The starting design is a 120-residue nanobody (VHH) directed against a bacterial DUF1653 domain-containing protein. None of the binders described here has been made or assayed; all structures and outcomes are computed.

Target sequence: MIGGTYRHFKGNLYKVLAVAKHSETEARMVVYQKLYGEQDVWVRPYDMFLDMKETPEGFVKRFQLIQEI

Starting nanobody: EVQLVESGGGLVQAGGSLRLSCAASGFILGEVPMDWYRQAPGKQRVVVASILDTGKTQYSNSVKGRFTISRDNAKNTVYLQMNSLKPEDTAVYYCAALVSLPGRKPGEYWGQGTQVTVSS

Co-folded model of the target and the binder:
């Protein structure tokens, strides 16, 4: 997961930079960066990063690991 | 080395049941997220069930209530129990693991797949 490139279900690419712990809750948080636009860094709970989403074509992973280069 | 081997597929009549197994080697199964995917002839591969390292499970709407993902850490195996099977469940089923552990090459690892055929 860390260092991997992921495709969001809407098509945009992201890179996972780290998996961190929230200091108060100890919940795991995925730290990831947009590979487009202003390349902002975002955080999302681990279980939400790995969830599945309904699309018109069926169910897909919210973020799908793609082959790294 | 990471390997995943699916088994338990076969031919079954509509309304029947099958249990798929995915035996893992080269990592501890309970430490990583695991998914079941399926790919029907001429269609894109889609996810049907997921189990996180925490034990949290998720299902696609097409299988929710009929399929159950589980794991047995002592056997290093993940399962997909498929009940009330329908002809539209006919597909090759794949297990996949997202391995991102210290000392391991991070990546998504796939089995070779197991065919499930549901006849009417």
């Amino acid at each position: 997961m860390i260092g991997g490139t992921y495709r969001h279900f809407k098509g945009n690419l992201y890179k996972v930079l780290a998996v961190a712990k929230h200091s108060e809750t100890e919940a795991r948080m995925v730290v990831y960066q947009k590979l487009y636009g202003e390349q902002d860094v975002w955080v999302r709970p681990y279980d939400m990063f790995l969830d599945m989403k309904e699309t018109p074509e069926g169910f897909v992973k919210r973020f799908q690991l793609i082959q790294e280069i | 080395e990471v390997q995943l081997v699916e088994s338990g597929g076969g031919l079954v009549q509509a309304g029947g049941s099958l249990r798929l197994s995915c035996a893992a080697s080269g990592f501890i199964l309970g430490e990583v997220p695991m998914d079941w995917y399926r790919q029907a002839p001429g269609k894109q591969r889609v996810v049907v069930a997921s189990i996180l390292d925490t034990g949290k499970t998720q299902y696609s709407n097409s299988v929710k209530g009929r399929f159950t993902i589980s794991r047995d850490n002592a056997k290093n195996t993940v399962y997909l129990q498929m009940n009330s099977l329908k002809p539209e469940d006919t597909a090759v089923y794949y297990c996949a693991a997202l391995v991102s552990l210290p000392g391991r090459k991070p990546g998504e690892y796939w089995g070779q797949g197991t065919q499930v055929t549901v006849s009417s």

The nanobody meets the target with all three CDR loops and part of its framework. CDR2 lies against a target helix. There the binder's Leu52 rests on target Asp47 and Leu50, and its Lys56 forms a salt bridge with that aspartate. Binder Asp53 reaches target Arg28 and Tyr46, while binder Gln58 lies along target Asp51 and Met52. In CDR1, Pro33 touches target Leu50 and Asp35 pairs with target Lys61.

Framework Val47 covers target Met52, Phe59, Val60 and Lys61, and shares a backbone hydrogen bond with the phenylalanine, which binder Ser60 and Asn61 also contact. In CDR3, Leu98 and Ser100 meet the target's N-terminal Met1, and Glu108 joins framework Tyr37 in hydrogen bonding to target Gln64.

Each candidate is built from, and compared with, the best design so far, called the template.

## Candidate 1: Asp53→Val and Gln58→Trp

The predicted effect of Asp53→Val with Gln58→Trp is reduced target engagement. In the template, Asp53 forms a salt bridge with target Arg28 and a hydrogen bond with target Tyr46, and Gln58 bonds to the backbone of target Met52. Valine has no polar group, and tryptophan is much bulkier than glutamine. Either could be responsible, and the candidate cannot be placed reliably on the target.

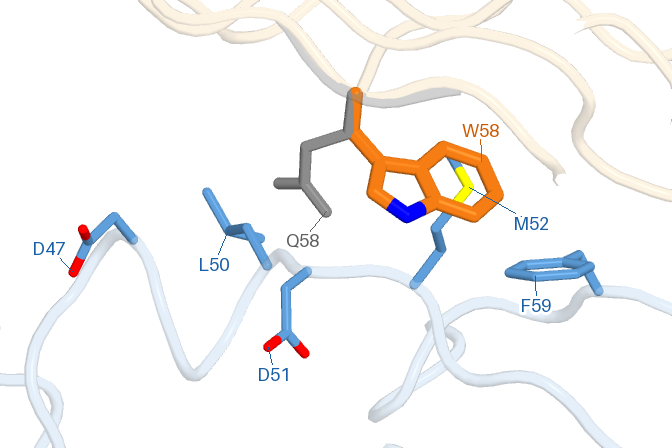
Gln58→Trp, laid onto the earlier design's pose, with the old side chain in gray, the new one in orange and target Asp47, Leu50, Asp51, Met52 and Phe59 in blue. These views use one predicted model apiece and draw its polar contacts as dashes; a bond that most other predictions lack is treated as absent in the text.

## Candidate 2: Gln58→Lys and Ser100→Val

If Gln58→Lys and Ser100→Val were made, binding would be expected to suffer. Both original side chains hydrogen bond to the target's backbone, Gln58 at target Met52 and Ser100 at target Met1. Lysine replaces a neutral amide with a charge, and valine lacks serine's hydroxyl. No dependable structure emerges to show which matters more.

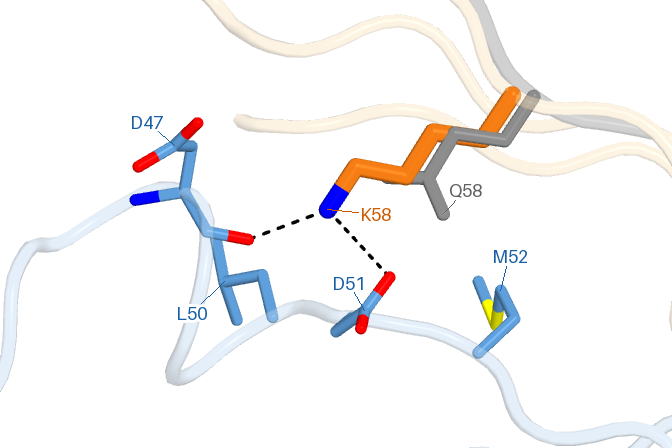
Gln58→Lys beside target Asp47, Leu50, Asp51 and Met52.

## Candidate 3: Ser50→Asn and Asp53→Glu

Predicted affinity decreases following Ser50→Asn and Asp53→Glu. The template's Ser50 only grazes target Met52 and Lys61. Glutamate keeps the charge of Asp53 but extends it by a methylene group, which may spoil the fit to target Arg28 and Tyr46. The binding mode is uncertain, however, and the larger asparagine could equally be the cause.

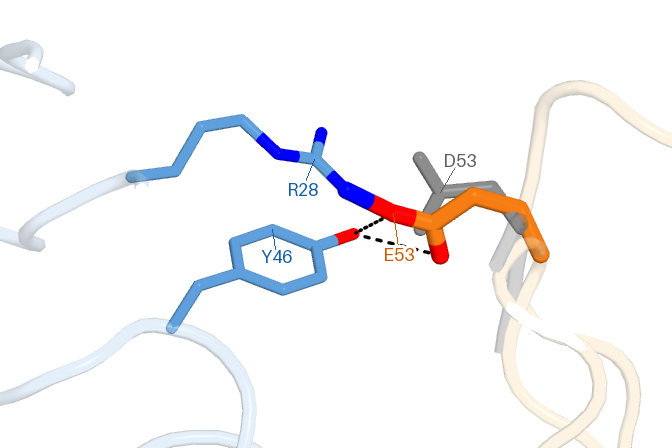
Asp53→Glu with target Arg28 and Tyr46.

## Candidate 4: Gly107→Tyr

Gly107→Tyr improves modelled engagement. The CDR3 glycine scarcely reaches target Leu65, whereas tyrosine lies against target Gln67, and this added surface plausibly explains the gain. Elsewhere, binder Gln58 bonds to the backbone of target Leu50 and binder Asn61 engages target Glu54. Binder Tyr37 releases target Gln64, and binder Val47 leaves target Val60 and Lys61. This candidate becomes the template.

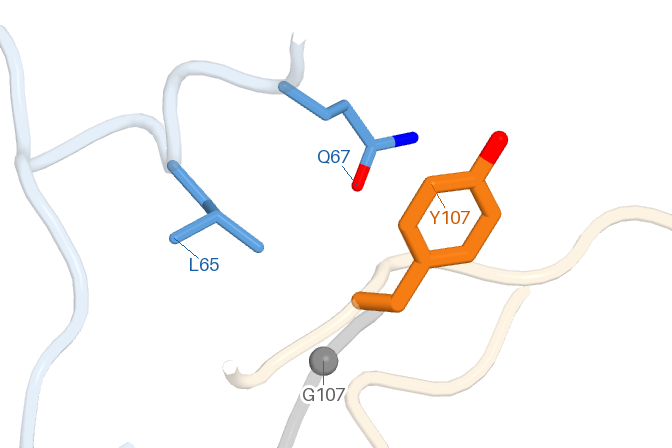
Gly107→Tyr near target Leu65 and Gln67.

## Candidate 5: Tyr107→Arg

With Tyr107→Arg, binding is expected to stay about the same. Arginine hydrogen bonds to target Gln67 where tyrosine packs against it, and the new contacts of binder Gln58 and Asn61 give way to others, including the bond from binder Tyr37 to target Gln64. Reaching Gln67 seems to matter more than the kind of contact. The template keeps tyrosine.

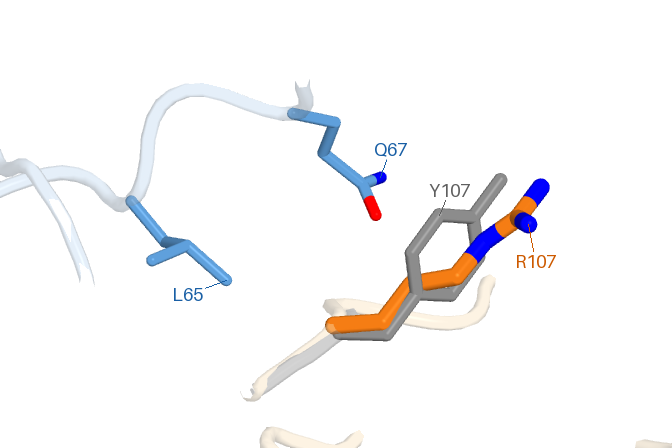
Tyr107→Arg near target Leu65 and Gln67.

## Candidate 6: Leu98→Trp and Ser100→Met

Computed affinity falls sharply after Leu98→Trp and Ser100→Met. In the template, Leu98 fits against target Met1 and Leu65, and Ser100 bonds to the backbone of that methionine. Tryptophan may crowd the site, and the new Met100 side chain cannot donate a hydrogen bond. No credible complex is obtained, and the two effects cannot be separated.

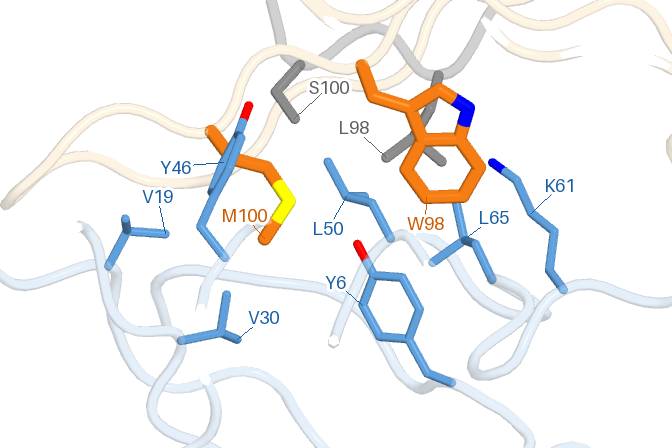
Leu98→Trp and Ser100→Met, with target residues including Tyr6, Leu50, Lys61 and Leu65.

## Candidate 7: Thr54→Asn

Thr54→Asn leaves predicted engagement comparable to the template's. Threonine brushes target Arg28 and Asp47, while asparagine hydrogen bonds to the aspartate. Polar groups must give up water to bond with each other, which may be why the new contact brings no clear benefit. Thr54 stays.

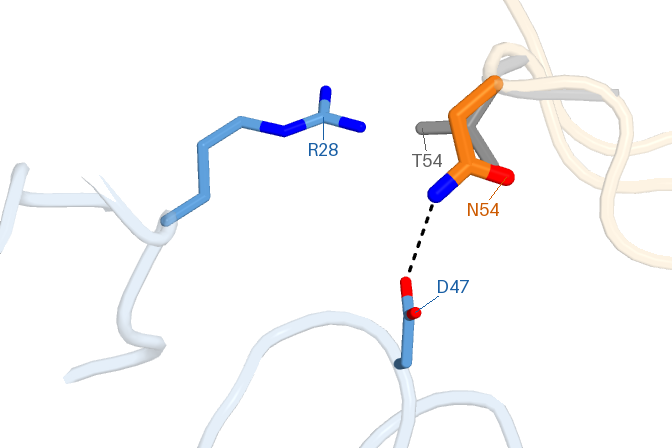
Thr54→Asn beside target Arg28 and Asp47.

## Candidate 8: Pro106→Leu

If Pro106→Leu were introduced, weaker binding would be expected. The CDR3 proline nestles against target Met1, Gly3, Gly4 and Leu65. Leucine keeps Met1 and Leu65 but loses the glycines, and binder Ser100 loses its bond to the target backbone. Proline's compact ring probably both fits this surface and holds the loop in shape.

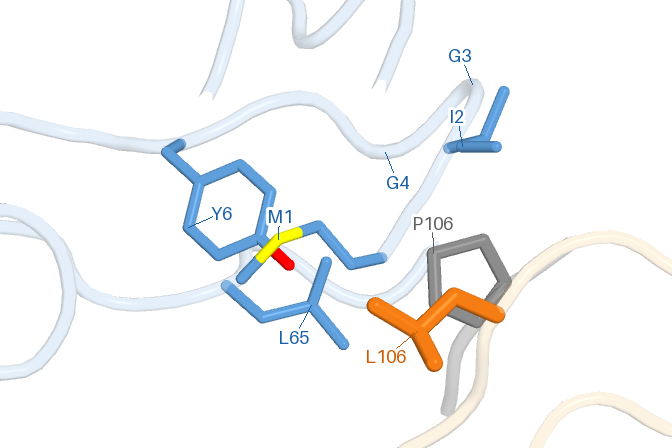
Pro106→Leu among target Met1, Ile2, Gly3, Gly4, Tyr6 and Leu65.

## Candidate 9: Pro106→Met

Predicted affinity drops steeply with Pro106→Met. The candidate has no well-defined position on the target, so its contacts are unknown. A long, flexible side chain evidently does not replace proline against the target's N-terminal residues and Leu65, suggesting that hydrophobicity alone is insufficient.

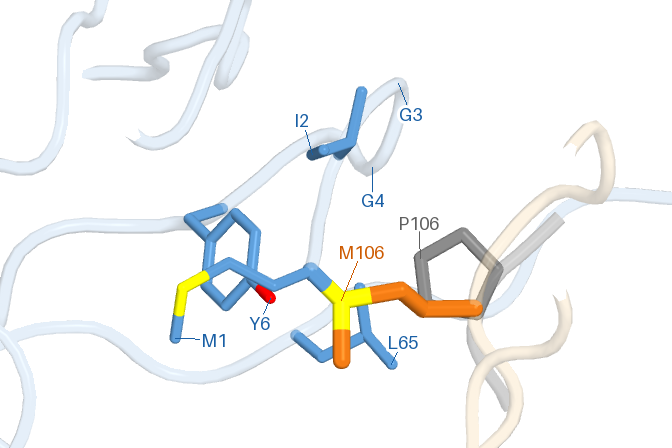
Pro106→Met among target Met1, Ile2, Gly3, Gly4, Tyr6 and Leu65.

## Candidate 10: Lys56→Arg

Lys56→Arg has little net effect on computed engagement. In the current template, lysine simply rests against target Asp47. Arginine keeps that contact and adds salt bridges to target Asp47 and Asp51. Surface ion pairs compete with water and restrict flexible side chains, which may cancel their benefit here. Lysine is retained.

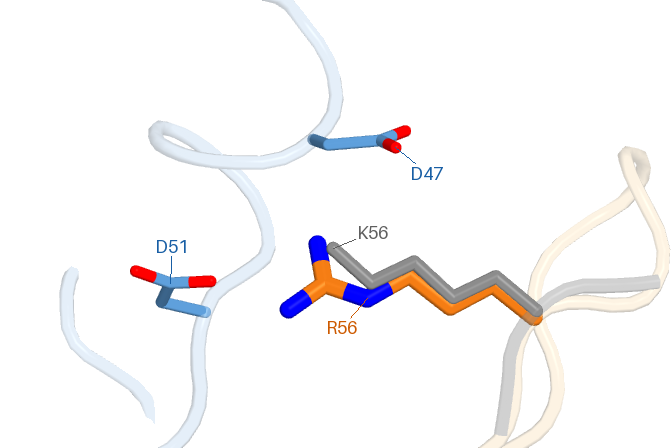
Lys56→Arg with target Asp47 and Asp51.

## Candidate 11: Ser100→Ile and Pro106→Leu

Together, Ser100→Ile and Pro106→Leu are predicted to compromise binding severely. Pro106→Leu alone costs less on the same template, so the further loss points to isoleucine, at least in this pairing. It replaces the small polar group beside target Met1 with branched, nonpolar bulk that may fit poorly, although there is no trustworthy structure to confirm this.

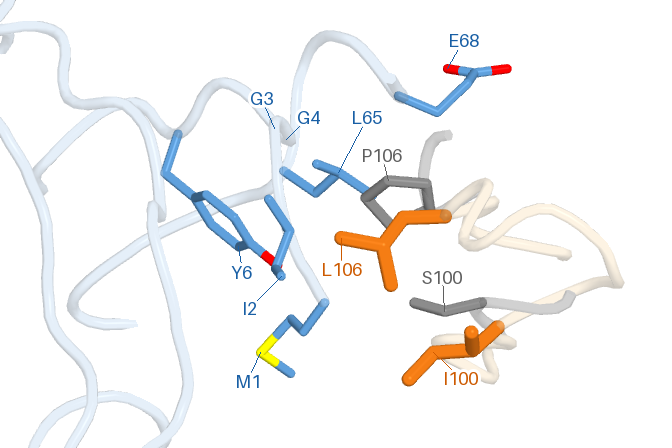
Ser100→Ile and Pro106→Leu, with target residues including Met1, Ile2, Leu65 and Glu68.

## Candidate 12: Thr57→Ile and Ser100→Gln

Modelled affinity increases greatly following Thr57→Ile and Ser100→Gln. Serine bonds to the backbone of target Met1, and the longer glutamine reaches that of target Ile2 as well. An amide suits exposed backbone because it can both donate and accept hydrogen bonds.

Binder position 57 makes no lasting target contact before or after, so glutamine is the likelier cause, but an indirect contribution from isoleucine cannot be excluded. Other contacts shift too: binder Tyr37 regains target Gln64, while binder Gln58 leaves target Leu50 and Asp51. Both mutations join Tyr107 in the template.

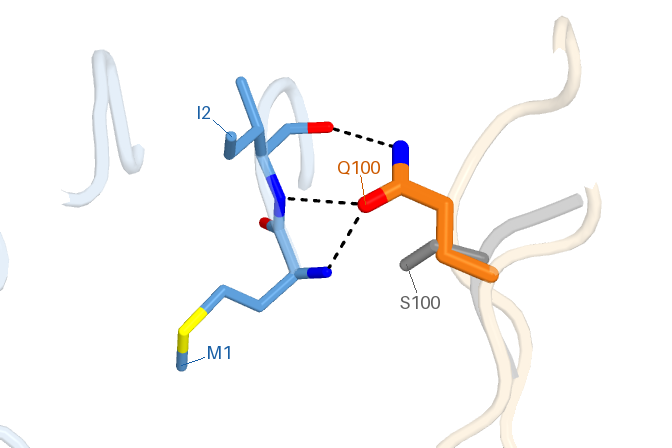
Ser100→Gln beside target Met1 and Ile2.

## Candidate 13: Asp53→Ile

Asp53→Ile strongly reduces predicted engagement. Isoleucine still touches target Arg28 and Tyr46, but the salt bridge and hydrogen bond are gone, and some CDR1 and framework contacts also lapse. This single mutation isolates position 53 and suggests that packing cannot substitute for the carboxylate.

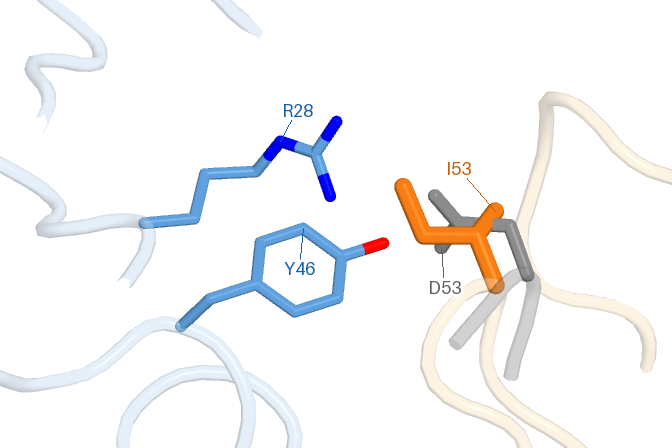
Asp53→Ile with target Arg28 and Tyr46.

## Candidate 14: Pro106→Gly

If Pro106→Gly were made, binding would be expected to weaken. Glycine gains a backbone hydrogen bond with target Ile2 but gives up proline's packing against target Met1, Gly4 and Leu65. Binder Leu98 also parts from Leu65. As with leucine and methionine, the loss of the ring's shape and rigidity is a reasonable explanation.

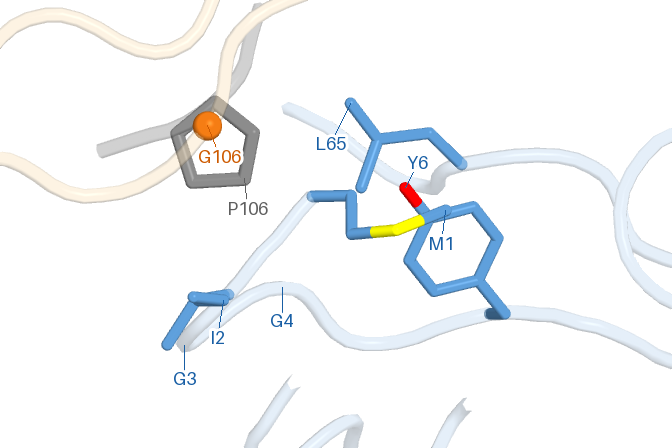
Pro106→Gly among target Met1, Ile2, Gly3, Gly4, Tyr6 and Leu65.

## Candidate 15: Asp53→Thr and Glu108→His

Computed affinity decreases with Asp53→Thr and Glu108→His. Threonine stays against target Tyr46 and bonds to target Asp47, but cannot form the salt bridge with target Arg28. Histidine keeps a bond from its backbone to target Gln67 and loses the one to target Gln64. Binder Val47 also loses its backbone bond with target Phe59. The result fits a preference for aspartate at position 53, though either mutation may contribute.

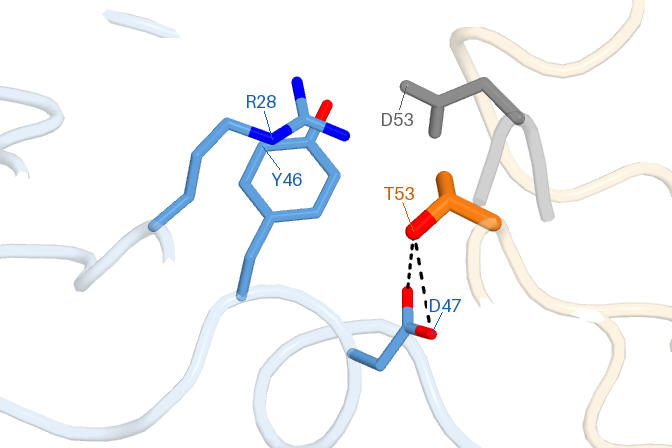
Asp53→Thr with target Arg28, Tyr46 and Asp47.

## Candidate 16: Ile28→Thr and Asp35→Gln

The predicted effect of Ile28→Thr with Asp35→Gln is improved engagement. Glutamine exchanges the salt bridge to target Lys61 for a hydrogen bond, still lies against that lysine, and extends to target Met52. Binder Asn61 shifts from target Phe59 to Glu54, and binder Tyr37 and Ser50 lose hydrogen bonds. Neither residue at binder position 28 holds a steady target contact, so the broader packing of Gln35 is the more plausible cause, although it is not tested alone. Both mutations are carried forward.

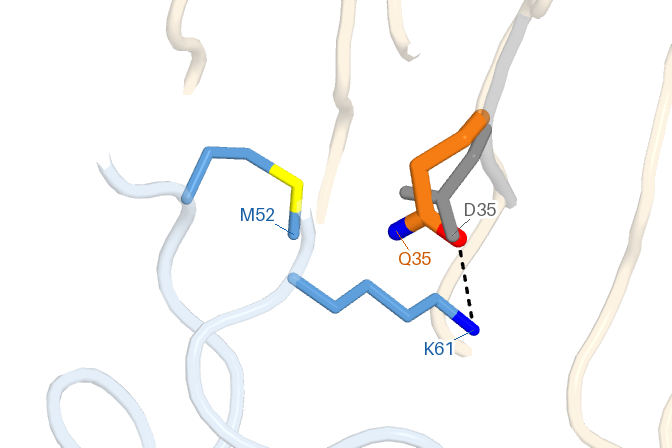
Asp35→Gln beside target Met52 and Lys61.

## The resulting design and the target's preferences

Candidate 16 is the best of the series, with predicted binding far better than that of the starting design and a confidently modelled interface. It carries Ile28→Thr, Asp35→Gln, Thr57→Ile, Ser100→Gln and Gly107→Tyr.

Final nanobody: EVQLVESGGGLVQAGGSLRLSCAASGFTLGEVPMQWYRQAPGKQRVVVASILDTGKIQYSNSVKGRFTISRDNAKNTVYLQMNSLKPEDTAVYYCAALVQLPGRKPYEYWGQGTQVTVSS

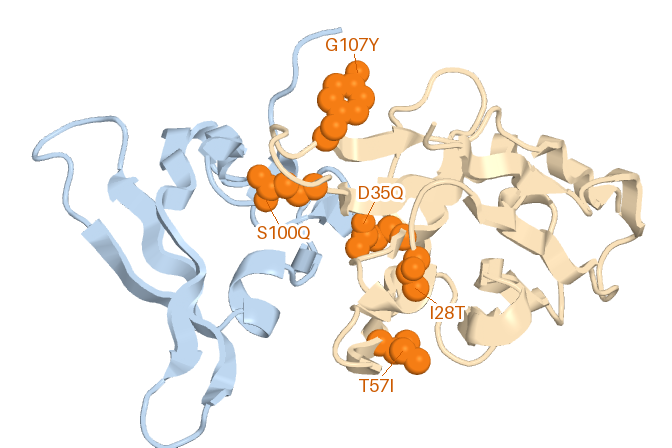
The whole final complex, with the target in pale blue, the binder in pale orange and side chains that differ from the start as orange spheres.

The predictions favor a binder that places an aspartate at position 53 against target Arg28 and Tyr46, and a proline at position 106 against the target's N-terminal segment and Leu65. At binder position 107 they favor a side chain long enough to reach target Gln67, with tyrosine and arginine serving about equally. They also favor glutamine at binder position 100, facing the backbone of target Met1 and Ile2, and at position 35, facing target Met52 and Lys61, though each is supported only in combination with another mutation. Around these, binder Val47, Leu52, Gln58 and Leu98 supply packing, and binder Glu108 engages target Lys61 and Gln64.

The clearest changes to avoid are replacing Pro106 and exchanging Asp53 for a hydrophobic residue. Paired mutations also caution against nonpolar side chains at binder position 100, tryptophan at 58 or 98, lysine at 58 and histidine at 108. Extra polar contacts to target Asp47 and Asp51 from binder positions 54 and 56 bring no clear predicted gain.